Our target is the HTH-type transcriptional regulator SarZ from Absicoccus, and our binder is a 71-residue minibinder.

Target sequence: MSHQEAIEAINDFFEWQIDALAVKKTSYKMKDIQIISFIYCAKNHWVTISNLAKHFHISTAAASQFMNEYEEKGWINRIRFEKDHRIVYVQLTDKVLNQIDEWKKQFQTEIEDVFDSFNDDEISAFLRILHSLNVQIESNFNH

Starting binder, the first running best: SSNPKKKAKILFLSVVTSYRTKNVEERLEFLKSQSDDDDDDNDEKIEKLEEKLERLQIQQIQLIMFFAQLQ

In silico complex, binder last:
Amino acid sequence: MSHQEAIEAINDFFEWQIDALAVKKTSYKMKDIQIISFIYCAKNHWVTISNLAKHFHISTAAASQFMNEYEEKGWINRIRFEKDHRIVYVQLTDKVLNQIDEWKKQFQTEIEDVFDSFNDDEISAFLRILHSLNVQIESNFNH
Amino acid sequence: SSNPKKKAKILFLSVVTSYRTKNVEERLEFLKSQSDDDDDDNDEKIEKLEEKLERLQIQQIQLIMFFAQLQ
Repeated sequence: MSHQEAIEAINDFFEWQIDALAVKKTSYKMKDIQIISFIYCAKNHWVTISNLAKHFHISTAAASQFMNEYEEKGWINRIRFEKDHRIVYVQLTDKVLNQIDEWKKQFQTEIEDVFDSFNDDEISAFLRILHSLNVQIESNFNH
Repeated sequence: SSNPKKKAKILFLSVVTSYRTKNVEERLEFLKSQSDDDDDDNDEKIEKLEEKLERLQIQQIQLIMFFAQLQ
């Protein structure tokens, strides 16, 4: 494989990051992915509405409106903290958690199928390439 | 709705993200094992790495969800 083919793959990688950054301009589904993934990765799969608003740089009123829609769709539950009702949490429902868990399993299978076509030497070479790229990325961002 | 090039890009990005996540996790484990001697400098490094880990974990879930929509 030529160095030019590797450079083209890296350029395609950066174009994907640019498309992901433009998610707000594309579709409602991209916004859902951003919000749901944020809640999913939070401890116990919940956040406060205030933390959601801060993370996405929106008002708490706007965050609450998104959560109204998600509650109607069965994607989140609202939970008021018993000792302080001013604190409202949003937590992903089992429906969404189970769906993401199923997608993770399917995605893992896809990755495994790709790697099953390569031998140990090829995988080792790929990992050395990943290591070198990561070192370069870390050096550029730290400087 | 299937775009083989988009799917391949997402799979590649996910592998890169997984590699970087493992690297950050190992660095965190090392720093946390040294907690008793010099807390201020290690605490700052740990905090920055934990923020990076959170971003990488979120990115991985986003890639998985986005891939599912291309099926």

Every structure and every change in binding described here is computed; none has been measured.

## Round 1: S14N/I58A/Q59E

Three replacements go in together. On the binder's first helix, Ser14 rests against the target's Phe107. On the second, Ile58 sits against Phe38 and Cys41, while Gln59 has no lasting contact.

The trio underperforms the running best in silico, so the starting design stays. Asn14 keeps Phe107, but Ala58 only grazes Ser37 and Cys41, and Glu59 just reaches Gln17. A likely reason is that alanine is too small to cover the nonpolar surface isoleucine covered, though the three changes aren't separated.

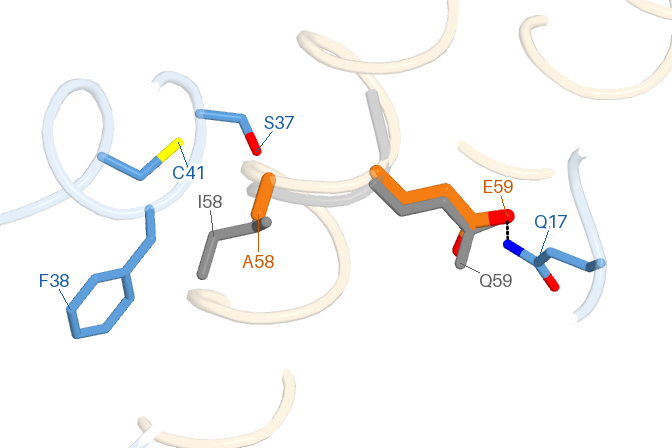
Close-up of I58A and Q59E, with the old side chains gray, the new ones orange and the target's Gln17, Ser37, Phe38 and Cys41 blue. The close-ups each come from a single predicted structure, whose polar contacts are dashed; only those that persist from model to model count as bonds in the text.

## Round 2: I61A/F67L

Both replacements are on helix 2. Ile61 lies among the target's Ser37, Tyr40, Cys41 and Lys104. Phe67 covers Phe107 and Glu110.

This pair is predicted to be strongly deleterious, and neither change is kept. Ala61 holds only Ser37, and Leu67 holds Phe107 but loses Glu110. Binder Lys7 does gain a salt bridge with Glu110, yet that doesn't rescue the design. The loss of nonpolar bulk at both positions probably matters; which one costs more, we can't say.

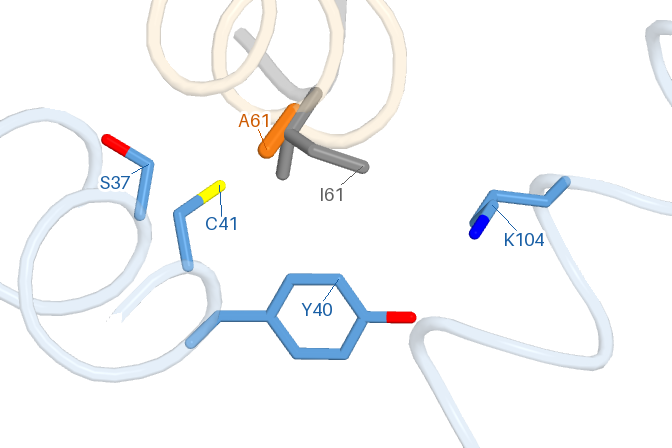
Close-up of I61A beside the target's Ser37, Tyr40, Cys41 and Lys104.

## Round 3: I58T/Q69I

Back to Ile58, against Phe38 and Cys41, this time with threonine. Near the end of helix 2, Gln69, which makes only slight contact with the target's Ile33, becomes isoleucine.

In silico, the double replacement underperforms, and the start remains the running best. Ile69 now sits firmly on Ile33, but Thr58 merely brushes Ser37 and Cys41. Threonine is smaller and more polar than isoleucine, which may explain the loss at 58. The better contact at 69 evidently isn't enough to compensate.

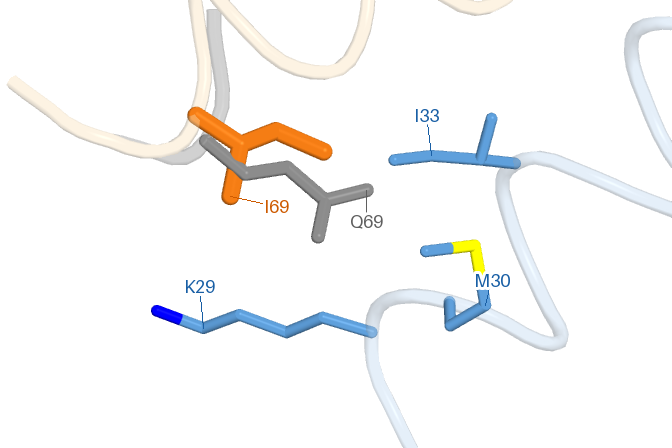
Close-up of Q69I with the target's Lys29, Met30 and Ile33.

## Round 4: R27K/L63P

Arg27, on helix 1, lightly touches the target's Glu138. Leu63, in the middle of helix 2, lightly touches Phe107. They become lysine and proline.

The prediction is strongly deleterious, and both are dropped. Lys27 loses its touch on Glu138, while Pro63 still grazes Phe107. Elsewhere, contacts even increase: Ile61 reaches Ile100, for instance. So the contacts don't explain the drop. Proline fits poorly inside a helix, and that is the likelier culprit.

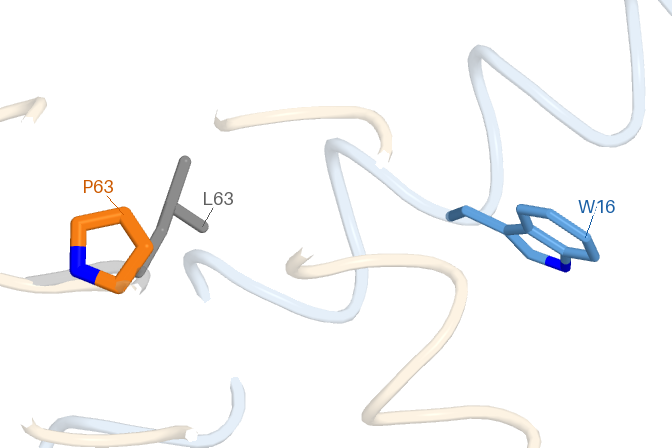
Close-up of L63P, with the target's Trp16 drawn.

## Round 5: I10T/L11F/M65H

Ile10 and Leu11, on helix 1, both rest on the target's Phe107. Met65, on helix 2, sits among Ile33, Ile36 and Trp103. Here they turn into threonine, phenylalanine and histidine.

The triple is predicted to be far worse than the running best, which stands unchanged. The model gives no reliable placement for any of the three new side chains, so there are no new contacts to interpret. Putting polar threonine and histidine where nonpolar side chains met a nonpolar surface is a plausible cause.

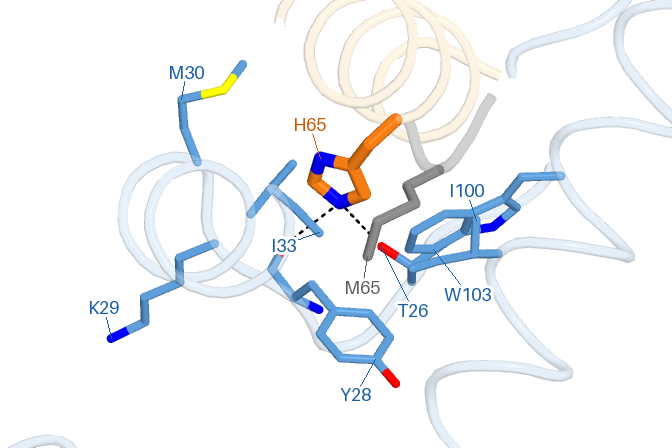
Close-up of M65H, with the target's Thr26, Tyr28, Lys29, Met30, Ile33, Ile100 and Trp103.

## Round 6: S14H/L63I/A68E

Ser14 touches the target's Phe107, Leu63 grazes the same residue, and Ala68, further along helix 2, lies against Trp103. The replacements are histidine, isoleucine and glutamate.

Together they underperform by a wide margin in silico, and none is carried forward. Yet the contacts look richer: His14 reaches Phe107 and Ile111, Ile63 settles on Phe107, and Glu68 keeps Trp103. Contacts alone don't account for the result. One possibility is the cost of placing glutamate's charge against a large aromatic ring.

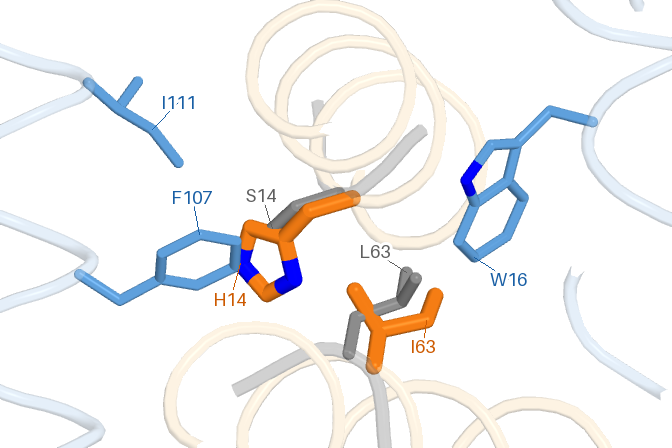
Close-up of S14H and L63I near the target's Trp16, Phe107 and Ile111.

## Round 7: K9R/Y19F/I58Y

Lys9 has no steady partner. Tyr19, also on helix 1, lies against the target's Leu130, His131 and Asn134 and hydrogen-bonds to His131. Ile58 is at Phe38 and Cys41 as before.

This set is predicted to be deleterious, so the starting design holds its place. Arg9 finds Trp16. Tyr58 hydrogen-bonds to the backbone of Gln34 and covers Ser37 and Phe38, but loses Cys41. Phe19 keeps all three neighbors without the hydrogen bond, as expected for a ring lacking its hydroxyl. That loss may contribute to the result.

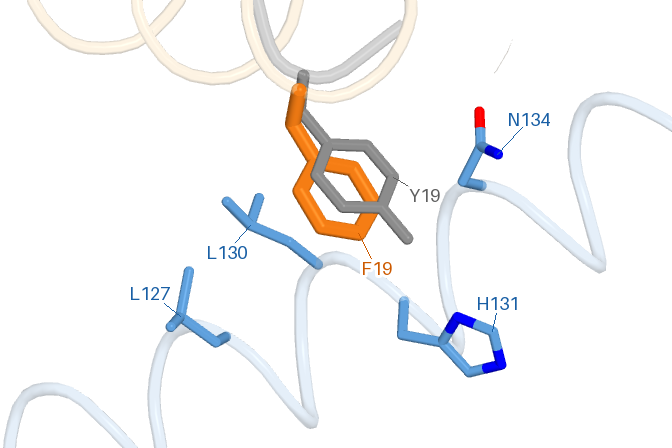
Close-up of Y19F with the target's Leu127, Leu130, His131 and Asn134.

## Round 8: I64V/M65E

These are neighbors on helix 2. Ile64 covers the target's Trp103, Lys104 and Phe107; Met65 covers Ile33, Ile36 and Trp103.

The outcome in silico is strongly deleterious, and the pair is left behind. Neither new side chain gets a dependable position in the model. I'd suspect the glutamate first, since it puts a charge among nonpolar residues, whereas valine is only a slightly smaller isoleucine. That is an inference; the two weren't tried apart.

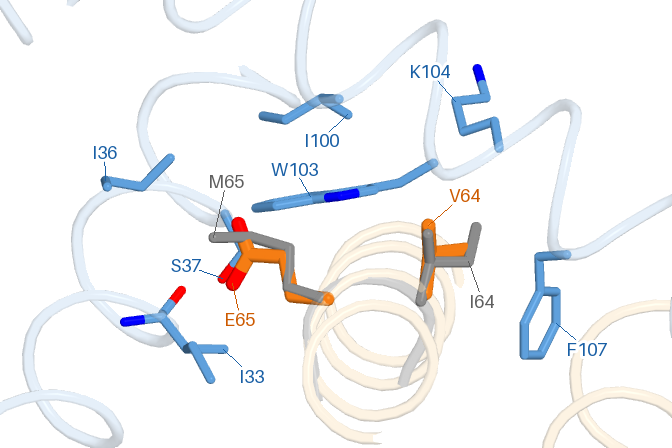
Close-up of I64V and M65E, laid onto the earlier design's pose, with the target's Ile33, Ile36, Ser37, Ile100, Trp103, Lys104 and Phe107.

## Round 9: L13S/I64T/Q69E

Leu13 rests on the target's Trp16. Ile64 has its trio of Trp103, Lys104 and Phe107, and Gln69 lightly touches Ile33. All three receive polar replacements.

The design underperforms in silico, and the running best doesn't move. Ser13 loses Trp16. Thr64 keeps its whole trio, and Glu69 gains Thr26 plus a hydrogen bond to the backbone of Ser27. Trading two nonpolar side chains for polar ones probably outweighs that gain.

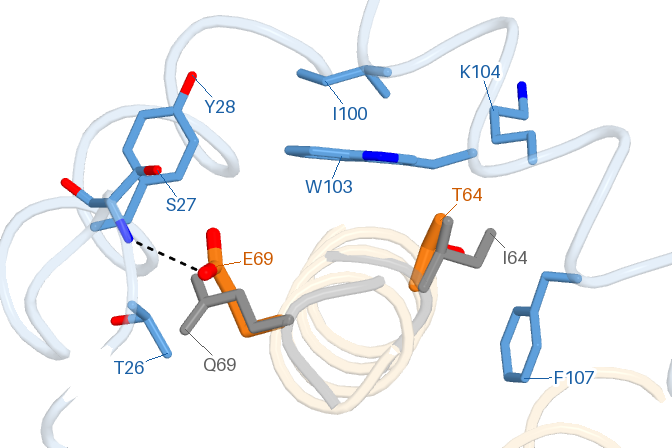
Close-up of I64T and Q69E with the target's Thr26, Ser27, Tyr28, Ile100, Trp103, Lys104 and Phe107.

## Round 10: Q62E/F66M

Gln62, on helix 2, lies against the target's Ile33 and hydrogen-bonds to Ser37. Phe66, one turn on, covers Met30 and Ile33.

This pair outperforms the running best in silico, so Glu62 and Met66 are carried forward. Glu62 touches Ile33 and Gln34, and its backbone hydrogen-bonds to Ser37. Met66 keeps Met30, while the unchanged Met65 picks up Tyr28. Methionine at least keeps position 66 nonpolar, but the contacts don't show which replacement helps.

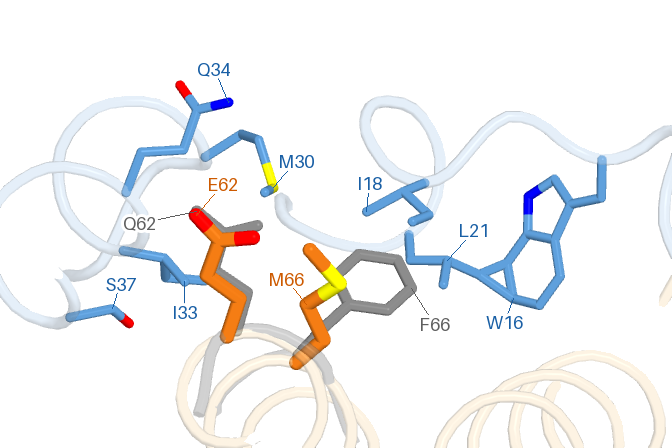
Close-up of Q62E and F66M, with the target's Trp16, Ile18, Leu21, Met30, Ile33, Gln34 and Ser37.

## Round 11: F12Y/Q69R/L70K

In the new running best, Phe12 on helix 1 sits among the target's Phe13, Phe14 and Phe126. Gln69 now rests on Thr26 and Tyr28, and Leu70 grazes Lys25.

The prediction is sharply deleterious, and the round 10 design stands. Tyr12 loses Phe14, Arg69 has only light contact with Thr26, Tyr28 and Ile33, and Lys70 just reaches Thr26. Adding two positive charges near the target's Lys25 is a likely problem, though Tyr12 could share the blame.

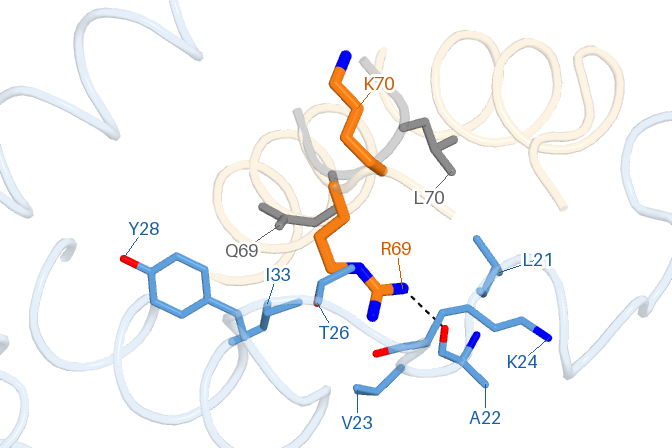
Close-up of Q69R and L70K near the target's Leu21, Ala22, Val23, Lys24, Thr26, Tyr28 and Ile33.

## Round 12: N3I/K6M/M65F

Asn3 has no steady contact, and Lys6 lies along the target's Leu21. Met65 is surrounded by Tyr28, Ile33, Ile36 and Trp103.

The trio is predicted to be beneficial, and all three replacements join the running best. Phe65 keeps all four neighbors. Ile3 grazes Lys24, Met6 has only a light hold on Asp19 and Leu21, and Leu11 and Val15 both gain Ile111. An aromatic side chain plausibly suits a site lined by Tyr28 and Trp103, but the companions aren't ruled out.

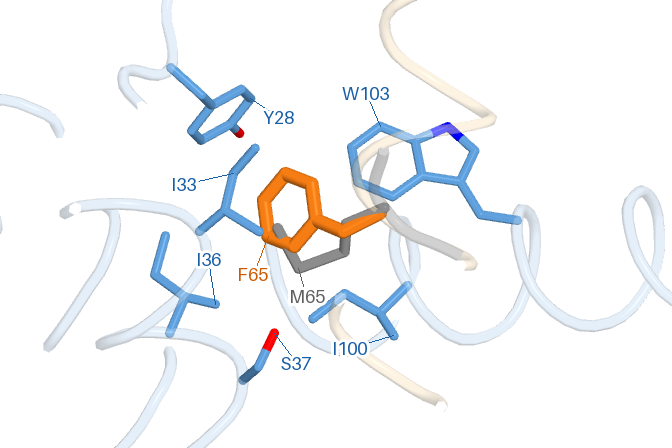
Close-up of M65F with the target's Tyr28, Ile33, Ile36, Ser37, Ile100 and Trp103.

## Round 13: E62R/F65I

Two recently changed positions change again. Glu62 touches the target's Ile33 and Gln34, and Phe65 has Tyr28, Ile33, Ile36 and Trp103.

The pair underperforms in silico, so Glu62 and Phe65 stay. Arg62 keeps both neighbors. Ile65 gains Ile100 but gives up Tyr28 and Ile36, and the Ile111 contacts of Leu11 and Val15 vanish. Losing the aromatic ring at 65 may be part of it; reversing the charge at 62 may be too.

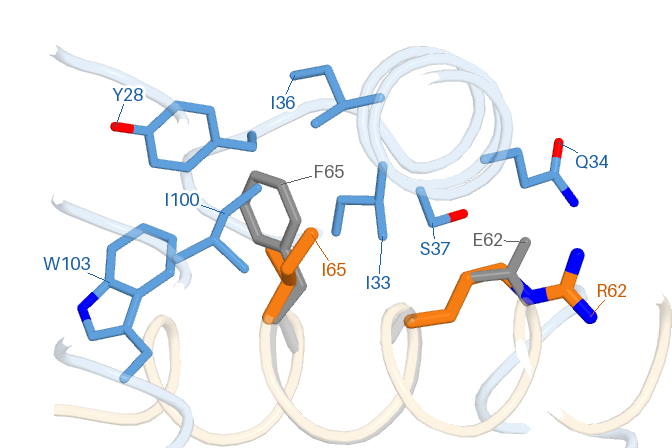
Close-up of E62R and F65I, with the target's Tyr28, Ile33, Gln34, Ile36, Ser37, Ile100 and Trp103.

## Round 14: K9Q/L49A

Neither Lys9, on helix 1, nor Leu49, on helix 2, has a steady partner on the target.

The double replacement is predicted to be neutral, and the running best is kept. Gln9 hydrogen-bonds to the backbone of Phe13 and touches Trp16; Ala49 still touches nothing. Against that, Leu11 and Val15 lose Ile111, and Arg27 loses a salt bridge with Glu138. Gains and losses may simply offset each other.

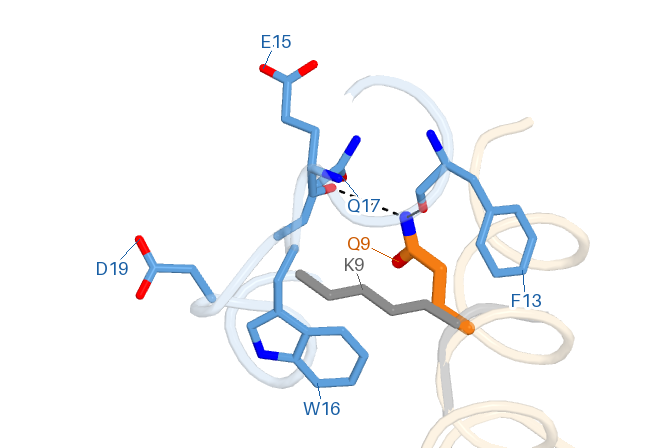
Close-up of K9Q with the target's Phe13, Glu15, Trp16, Gln17 and Asp19.

## Round 15: I61V/F65Y

Ile61 still fits among the target's Ser37, Tyr40, Cys41 and Lys104, and Phe65 holds its four neighbors. The replacements are small: one carbon fewer, one hydroxyl more.

In silico, they're strongly deleterious, and both are rejected. Val61 loses only Lys104, and Tyr65 keeps every contact Phe65 had. Contacts don't explain a drop this large. Tyrosine's added polarity in a largely nonpolar site is one candidate.

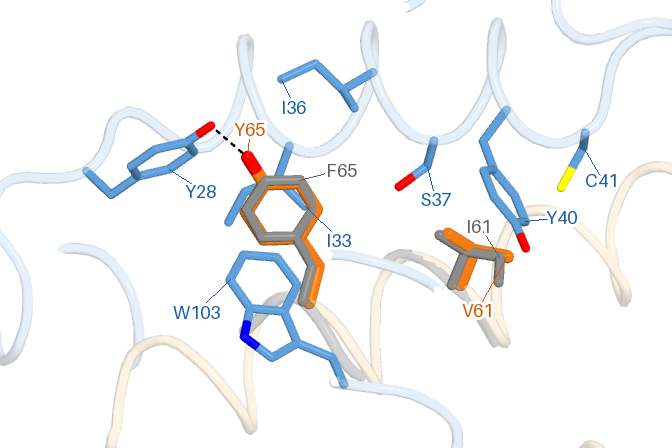
Close-up of I61V and F65Y with the target's Tyr28, Ile33, Ile36, Ser37, Tyr40, Cys41 and Trp103.

## Round 16: K9Q/N23A/F67Y

Gln9 returns, with company. Asn23, on helix 1, just touches the target's Asn134, and Phe67 covers Phe107 and Glu110.

The trio comes out neutral in silico, so nothing is adopted. Gln9 hydrogen-bonds to the backbone of Phe13 and Glu15, Ala23 still just touches Asn134, and Tyr67 keeps both neighbors while adding a hydrogen bond to Glu110, which its hydroxyl makes possible. Leu11 and Val15 again lose Ile111.

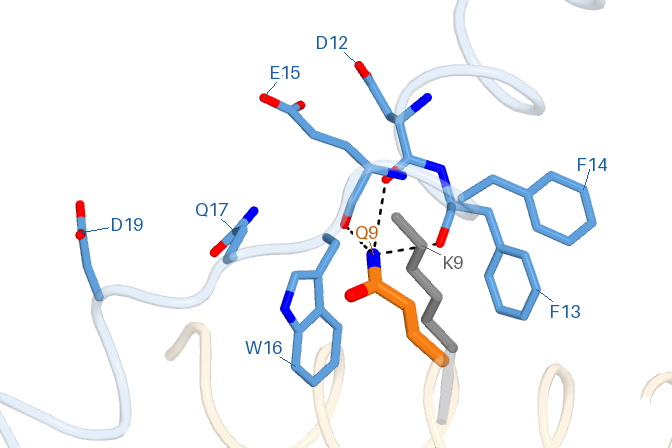
Close-up of K9Q with the target's Asp12, Phe13, Phe14, Glu15, Trp16, Gln17 and Asp19.

## Round 17: K9Q/F67Y

The same two replacements now go in without N23A: Lys9 without a partner, Phe67 on the target's Phe107 and Glu110.

Again the prediction is neutral, and the running best stays put. Gln9 hydrogen-bonds to the backbone of Phe13 and meets Trp16; Tyr67 repeats its hydrogen bond to Glu110. The contacts of Leu11 and Val15 with Ile111 disappear once more, perhaps cancelling the polar gains.

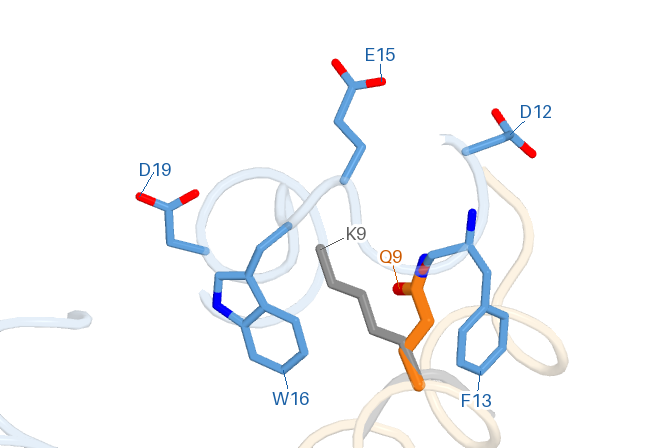
Close-up of K9Q with the target's Asp12, Phe13, Glu15, Trp16 and Asp19.

## Round 18: S2I/N23A/E26K

Ser2, in the loop before helix 1, and Glu26, on that helix, have no steady contact. Asn23 has its slight touch on the target's Asn134.

This set, too, is predicted to be neutral and isn't carried forward. Ile2 grazes Trp16, Ala23 grazes Asn134 and Glu138, and Lys26 touches nothing, while Leu11 loses Ile111. Such weakly engaged positions probably have little to give.

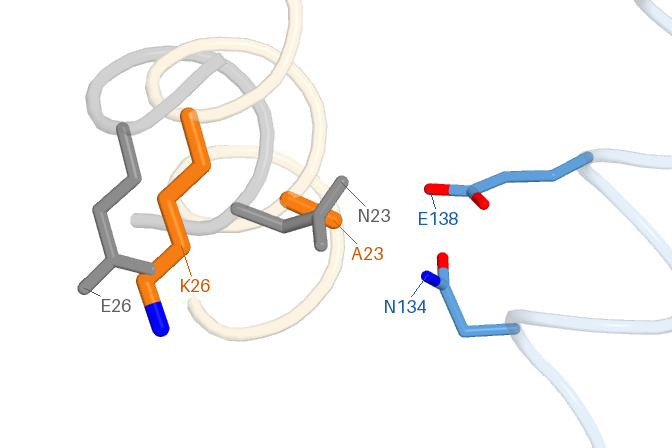
Close-up of N23A and E26K near the target's Asn134 and Glu138.

## Where the design ends up

The overall best is the round 12 design, carrying N3I, K6M, Q62E, M65F and F66M. It's predicted to outperform the start, with a confidently modelled interface.

Final binder sequence: SSIPKMKAKILFLSVVTSYRTKNVEERLEFLKSQSDDDDDDNDEKIEKLEEKLERLQIQQIELIFMFAQLQ

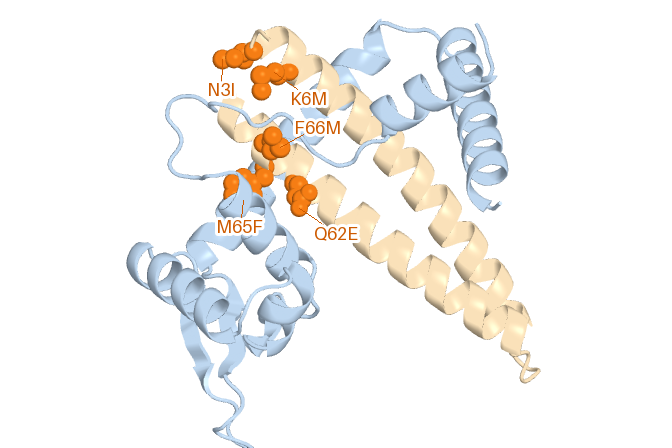
The whole final complex, with the target pale blue, the binder pale orange and the side chains that differ from the start shown as orange spheres.

## What this target wants from a binder

The predictions favor a nonpolar core on helix 2. Positions 58 and 61 want isoleucine against the target's Phe38, Tyr40 and Cys41: alanine, threonine and tyrosine at 58, and alanine and valine at 61, all sat in designs that did worse. Position 64 also favors isoleucine, on Trp103 and Phe107. At 65, phenylalanine is in the best design; histidine, glutamate, isoleucine and tyrosine all appeared in losing ones. Position 67 wants an aromatic ring, with phenylalanine and tyrosine looking interchangeable.

On helix 1, Ile10, Leu11, Phe12 and Val15 offer nonpolar surface to Phe107, Ile111, Phe115 and Phe126, and Tyr19 adds a hydrogen bond to His131. Small Ser14 is best left alone. Positive charge suits Arg27 and Lys52, which both face Glu138.

What should a designer avoid? Proline within helix 2, charge at 65 or 68, and extra positive charge at 69 and 70, near Lys25. Glutamate at 62 and methionine at 66 look favorable, but only as a pair. Most replacements were tested in company, so treat these as leanings rather than rules. And more contacts didn't reliably mean a better prediction.